# Shaping a minibinder to the surface of a DUF1579 protein

The binder covered a stretch of β-strands and adjoining loops on a DUF1579 domain-containing protein from Chloroflexota. This surface combined exposed hydrophobic and polar side chains, a strand with backbone available for hydrogen bonding, and a cluster of acidic residues. All structures and binding effects described here were predicted by computation, not measured in a laboratory.

Target sequence: MQTKNDGRNDFDFLLGTWKVHHRRLVERLKGSTDWEEFDGDTVDRKILNGLGNLDENIIHRKTGPVHAISLRLFDPESKEWSIYWSTDLTGTLDVPMIGGFKDGGGEFYSQEVSEGRHIYSRFIWSKITEKSAQWEQAFSEDGGKTWETNWIMEFERA

Starting minibinder, 78 residues long: EPLRMFEVLEMVFKALEELAKEGGIKVLRLYPVDNKVILFVVEKNGKRYPFYLDAKEFREASFAETREILEKVLSKVH

Co-folded model of the target and the binder:
Amino acid sequence: MQTKNDGRNDFDFLLGTWKVHHRRLVERLKGSTDWEEFDGDTVDRKILNGLGNLDENIIHRKTGPVHAISLRLFDPESKEWSIYWSTDLTGTLDVPMIGGFKDGGGEFYSQEVSEGRHIYSRFIWSKITEKSAQWEQAFSEDGGKTWETNWIMEFERA
Amino acid sequence: EPLRMFEVLEMVFKALEELAKEGGIKVLRLYPVDNKVILFVVEKNGKRYPFYLDAKEFREASFAETREILEKVLSKVH
């Protein structure tokens, strides 16, 4: 039995073609206020008969273009979304960010223990309209007590 | 209500941290492979042991139950 309205349509706002303005912190987790800005292009489409979506994007960094994908998959059992990232710099998938949407916004988390460091990561999707949206990334070193935003994307539908 | 993956990872990490204090075990990695599977890697005496956990086993587990499950998994480390 297929269930609709269980959260699987919550990324439908993102389908289509977007111009994206990026702001990215130059140094992370050091209290830096030094930001760089650049632009990108993103095209997002449904895959797996609506159980997921995939974007292809080009990020025009000052060091040259980066081609990337985001793969977003919905699990109808847990009712959570998983978001995977890869670029043409690595050819590997990052650890997924897992979460969902509530009250018109999305929150997605991961945490990783590696070599004595415990880093929490957070994505927030917010300010969602038919023609615009905002995404941001933040890291926490203190178990989510404080967060340093280090990347902001402002989407405008092309 | 079942725990979110973030809450499962937090609980699993805390349990692993306690078990590591019993000596000889270092937690090298812990992260979700996807929304169903968690990977952790421990090291003892220079040897690395990877374990894959089904997150479903933890979504309704207490901390004590989580600790018991992980003790059984770690019984293979020597």

Each variant was made from, and compared with, the working design, meaning the best design up to that point. All mutations were in the binder.

## The first helix, the first strand and the following loop

F13L, in the first helix, left predicted binding essentially unchanged. Leucine lay against the target's Val113 and His118 as phenylalanine had, and the binder's Glu17 gained a hydrogen bond to that histidine. An aromatic ring seemed unnecessary for covering this patch, but the working design kept Phe13.

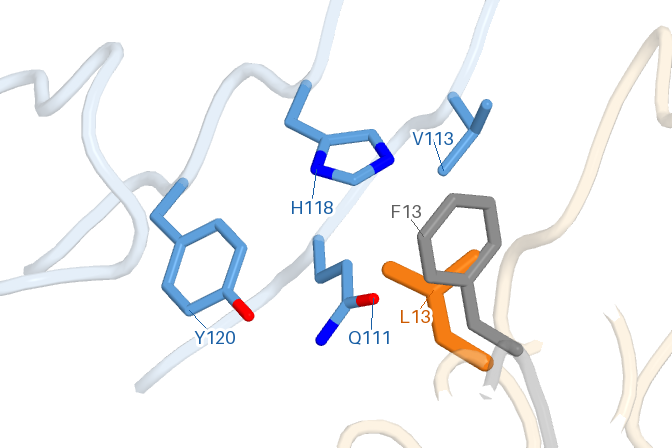
F13L near the target's Val113 and His118, with the old side chain in gray, the new one in orange and target residues in blue. The close-ups each come from a single predicted structure, whose polar contacts are dashed; the description keeps to bonds found in a majority of the models.

N35K, in the loop after the first strand, was predicted to weaken binding. Asparagine had hydrogen-bonded to the target's Asp75 and touched its Ile98. Lysine still touched both, reached the target's Glu80, and formed hydrogen bonds to its Ser82 and the backbone of its Leu73. However, the binder's neighboring Lys36 lost its salt bridges to the target's Asp75 and Glu77. Crowding positive charges together, or partly burying one, may have cost more than the new contacts returned. The mutation was dropped.

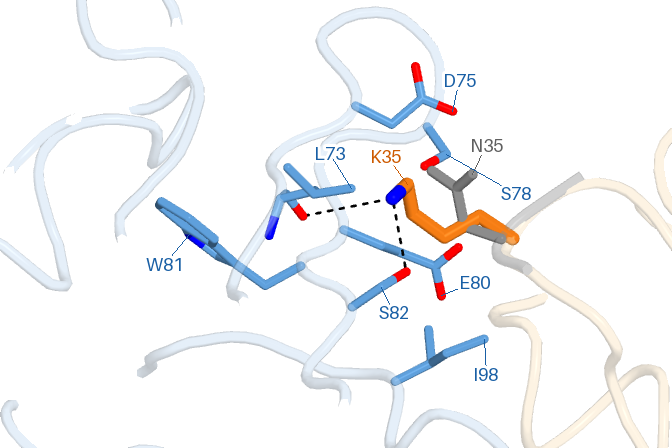
N35K among the target's Leu73, Asp75, Glu80, Ser82 and Ile98.

With L28Y and L30H together in the first strand, computed binding went down sharply. Leu28 had only grazed the target, whereas Leu30 had rested on the target's Val113 and shared a backbone hydrogen bond with it. The variant could not be placed reliably on the target, so its contacts were unknown. A polar histidine may have suited the valine poorly, but neither mutation was tested alone. Both were discarded.

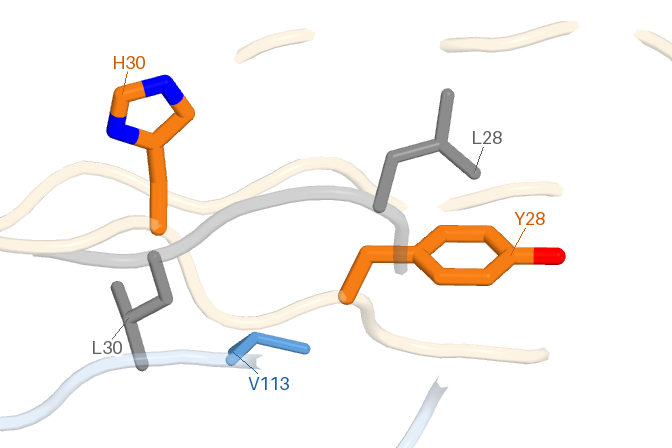
L28Y and L30H with the target's Val113.

N35I, back in the loop, was predicted to strengthen binding greatly. Isoleucine gave up the hydrogen bond to the target's Asp75, stayed against that residue and the target's Ile98, and added contact with its Glu80. Lysine had touched these residues too, so the advantage probably came from covering them with a compact, uncharged, hydrophobic group. An exposed hydrogen bond can be cheap to lose because water replaces it. This variant became the working design.

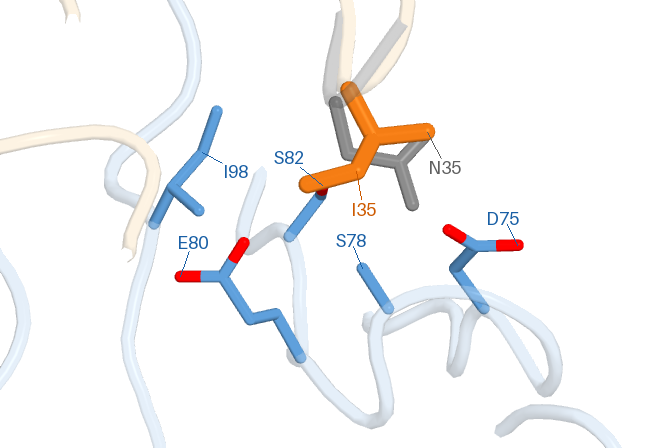
N35I beside the target's Asp75, Glu80 and Ile98.

## Along the target strand around Gln111 and Val113

R29Y, in the first strand, had a neutral predicted effect. Arginine's salt bridge to the target's Glu112 gave way to tyrosine contacts with the target's Ser114 and Glu115, including a hydrogen bond to the latter. The exchange appeared roughly even, and Arg29 stayed.

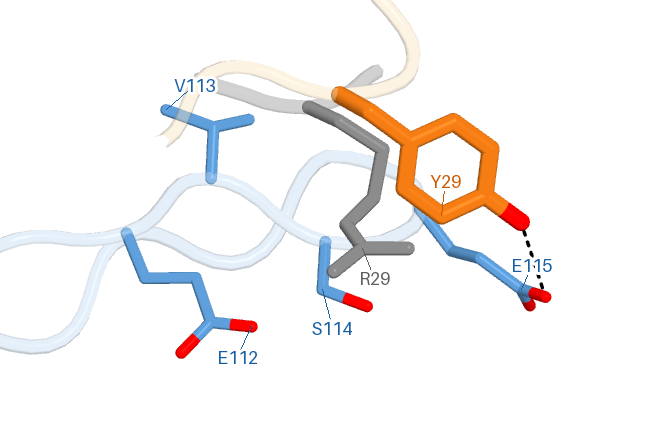
R29Y alongside the target's Glu112, Ser114 and Glu115.

With E10T, in the first helix, predicted binding was improved. Glutamate had hydrogen-bonded to the target's Tyr120, while threonine bonded to its Gln111. Other contacts appeared as well: the binder's Phe6, Arg29 and Tyr31 met the target's Gln111, Ser114 and Glu112, respectively. The shorter side chain may have let the surfaces settle closer together. E10T was carried forward.

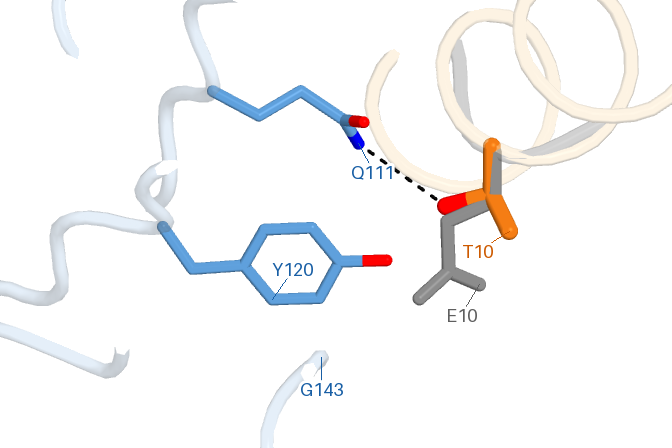
E10T near the target's Gln111 and Tyr120.

When F13Y in the helix was combined with L30F in the strand, computed binding went up by a large margin. Tyr13 kept the existing contacts with the target's Val113 and His118. Phe30 preserved the backbone hydrogen bond and side-chain contact with that valine while extending to the target's Gln111, and the binder's Arg29 gained a hydrogen bond to the valine's backbone. The broader side chain at position 30 plausibly covered the target strand better, although this variant alone could not separate the mutations. Both entered the working design.

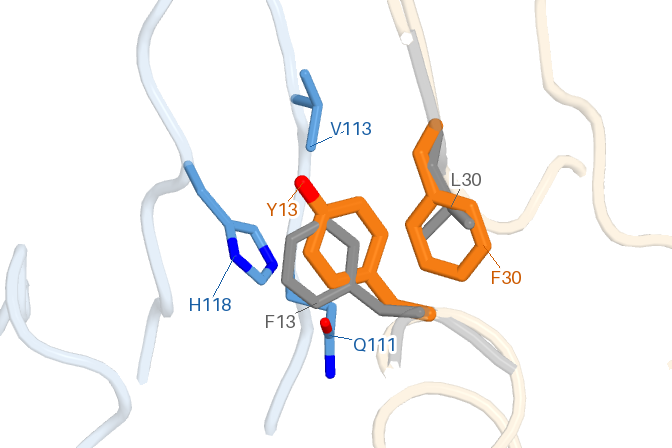
F13Y and L30F with the target's Gln111, Val113 and His118.

## Around the target's Glu80 and Val95

R4F near the amino terminus and R59N in the second helix together had a negative predicted effect. Position 4 only brushed the target's Glu80 with either side chain. Arg59 had formed a salt bridge with that glutamate, whereas Asn59 made no lasting contact, and the binder's Lys36 also lost its bridge to the target's Glu77. Removing positive charge beside an acidic cluster was a likely cause, though the cost could not be assigned to one mutation. Neither was kept.

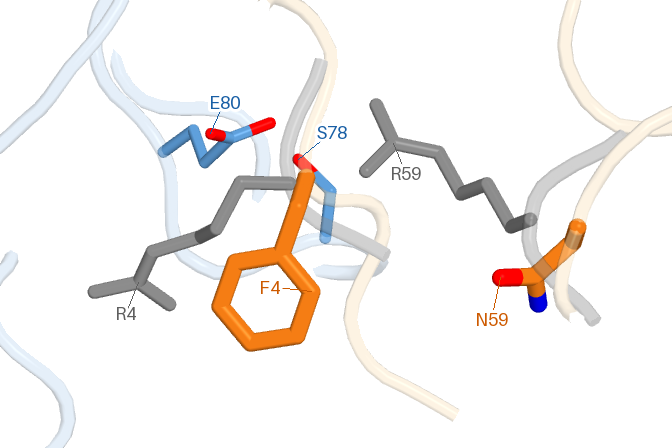
R4F and R59N near the target's Ser78 and Glu80.

Pairing R4K with the strand mutation Y31W left predicted binding about where it was. Lys4 retained the positive charge and made fuller contact with the target's Glu80, while Trp31 covered the target's Val95 and Glu112 as tyrosine had. The binder's Arg29 lost its hydrogen bond to the target backbone at Val113. The larger ring found no new partner, and the working design stood.

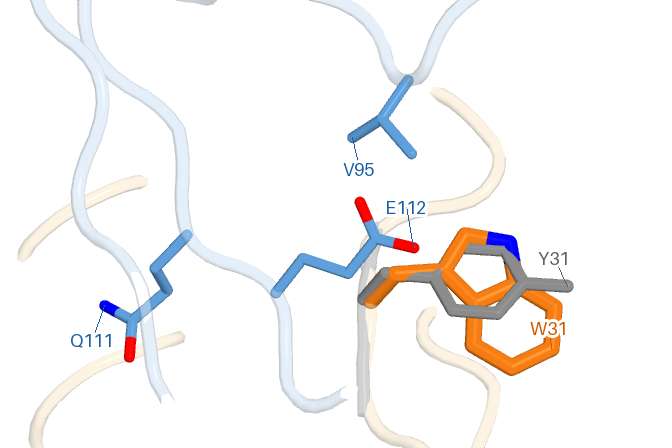
Y31W beside the target's Val95 and Glu112.

## The helix facing the target's Tyr109 and Tyr120

F6A, early in the first helix, made no appreciable difference to computed binding. Phenylalanine had spread across the target's Tyr109, Ser110, Gln111 and Tyr120, of which alanine reached only Tyr109. The binder's Thr10 gained a hydrogen bond to the target's Tyr120, which may have compensated, or the ring may have contributed less than its footprint suggested. Phe6 was retained.

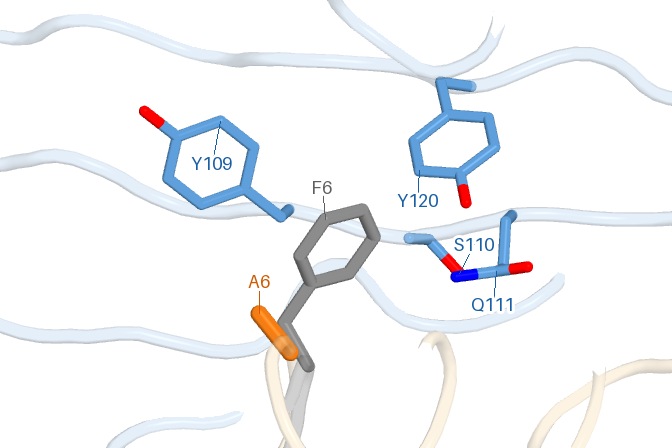
F6A opposite the target's Tyr109, Ser110, Gln111 and Tyr120.

F6P with T10D, both in that helix, was predicted neither to strengthen nor to weaken binding. Proline, often tolerated near the start of a helix, touched the target's Ile98 and Tyr109. Aspartate kept a hydrogen bond to the target's Gln111 and added one to its Tyr120, while the binder's Arg4 bonded to the target backbone at Ser78 and Lys79. Tolerance of aspartate hinted that the earlier glutamate's drawback lay more in length than in charge, though the accompanying proline left this uncertain. The pair was not adopted.

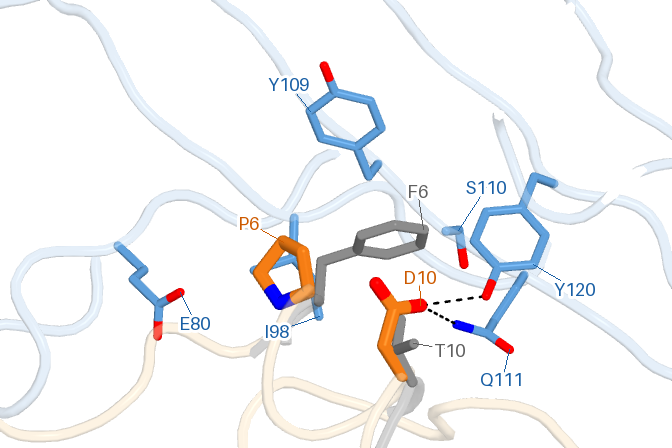
F6P and T10D with the target's Ile98, Tyr109, Gln111 and Tyr120.

## Aromatic and charged side chains across the interface

After Y31F, in the first strand, predicted binding was unchanged. Phenylalanine lay against the target's Val95 and Glu112 just as tyrosine had, suggesting that the hydroxyl added little. The working design kept Tyr31.

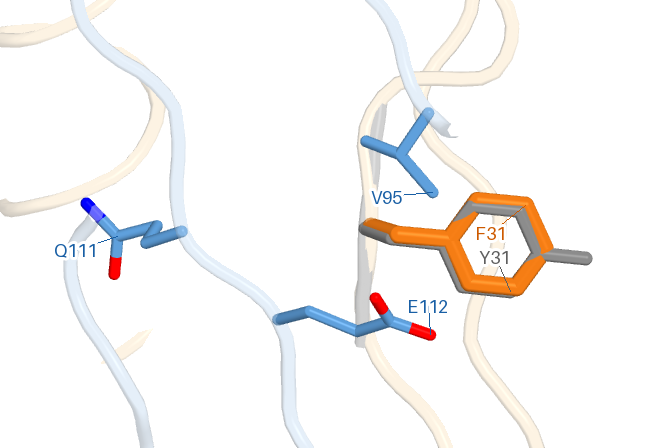
Y31F next to the target's Val95 and Glu112.

Y13F, which restored the starting helix residue, also had a neutral predicted effect. Either ring contacted the target's Val113 and His118. Because Phe30 remained in place, this variant separated the earlier pair and pointed to L30F as the main source of that large predicted gain. Tyr13 stayed.

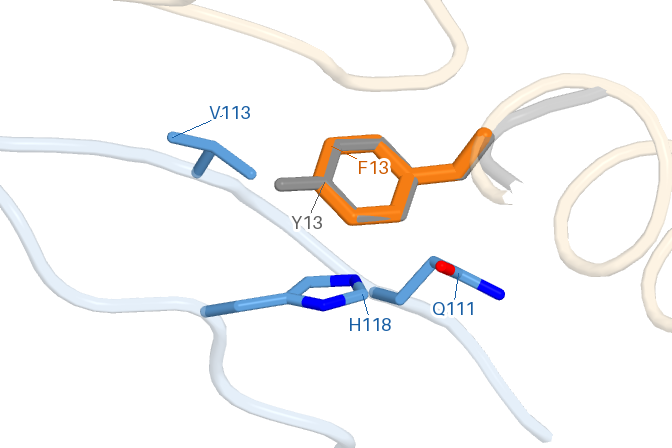
Y13F near the target's Val113 and His118.

With the loop mutation K36R, computed binding held level. In the working design, lysine formed a salt bridge with the target's Glu77, and arginine's broader charged group engaged its Asp75 as well. The added bridge brought no evident benefit, perhaps because water competes well for surface charges. Lys36 was kept.

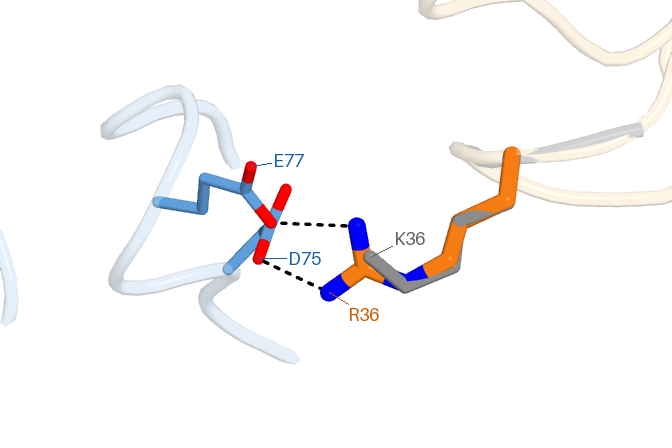
K36R facing the target's Asp75 and Glu77.

R29K, in the first strand, left predicted binding much the same. Arginine had engaged the target through a salt bridge to Glu112, a hydrogen bond to the Val113 backbone and contact with Ser114, whereas lysine merely skimmed the last two residues. The contacts did not explain why this loss cost so little. Arg29 remained.

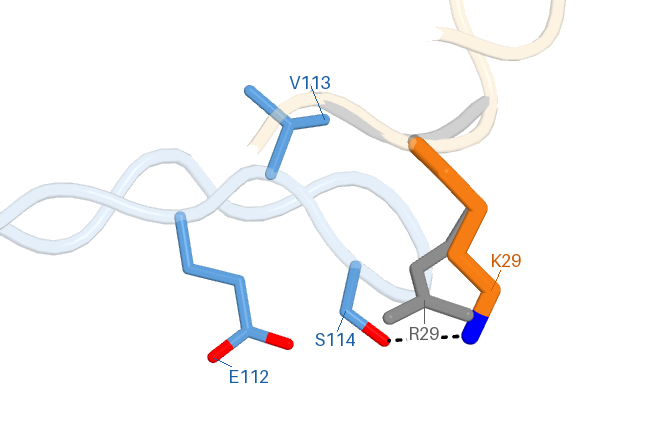
R29K alongside the target's Glu112, Val113 and Ser114.

The predicted effect of F6H, in the first helix, was negligible. Histidine stayed against the target's Tyr109 and Tyr120 but no longer reached its Ser110 or Gln111. As with alanine here, the binder's Thr10 gained a hydrogen bond to the target's Tyr120. The binder's Lys36 lost its bridge to the target's Glu77, suggesting that this loss alone had not caused the earlier declines. F6H was not carried forward.

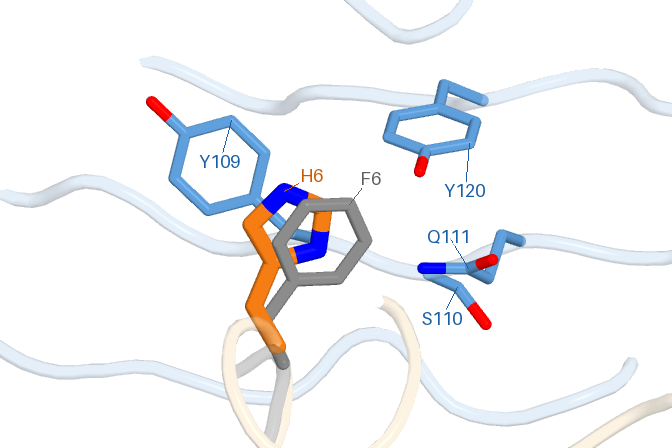
F6H opposite the target's Tyr109, Ser110, Gln111 and Tyr120.

## The interface as a whole

The best design carried E10T, F13Y, L30F and N35I, and its predicted binding was greatly improved over the start.

Final sequence: EPLRMFEVLTMVYKALEELAKEGGIKVLRFYPVDIKVILFVVEKNGKRYPFYLDAKEFREASFAETREILEKVLSKVH

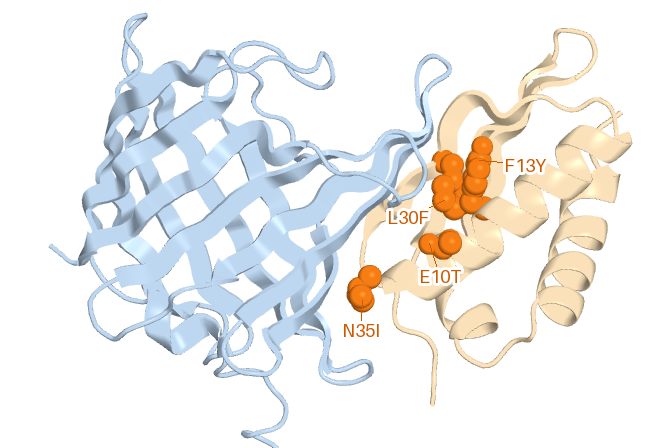
The final complex, with the target in pale blue, the binder in pale orange and the side chains changed by E10T, F13Y, L30F and N35I as orange spheres.

The predictions favored hydrophobic side chains at two binder positions above all. One was phenylalanine at 30, covering the target's Gln111 and Val113 beside a backbone hydrogen bond between the chains. The other was isoleucine at 35, against the target's Ile98 and the edge of its acidic cluster. They also favored a short polar residue at 10 that could hydrogen-bond to the target's Gln111, and probably positive charge near its Glu80, as supplied by the binder's Arg59.

Other binder positions were more permissive. Position 13 accepted leucine, phenylalanine or tyrosine, 31 accepted each aromatic ring tried, 36 accepted lysine or arginine, and 6 and 29 tolerated quite different side chains. The predictions argued against lysine at 35, glutamate at 10, tyrosine at 28 combined with histidine at 30, and removing the positive charges at 4 and 59 together. On this surface, suitable chemistry at a few positions was a better guide to predicted binding than simply adding contacts.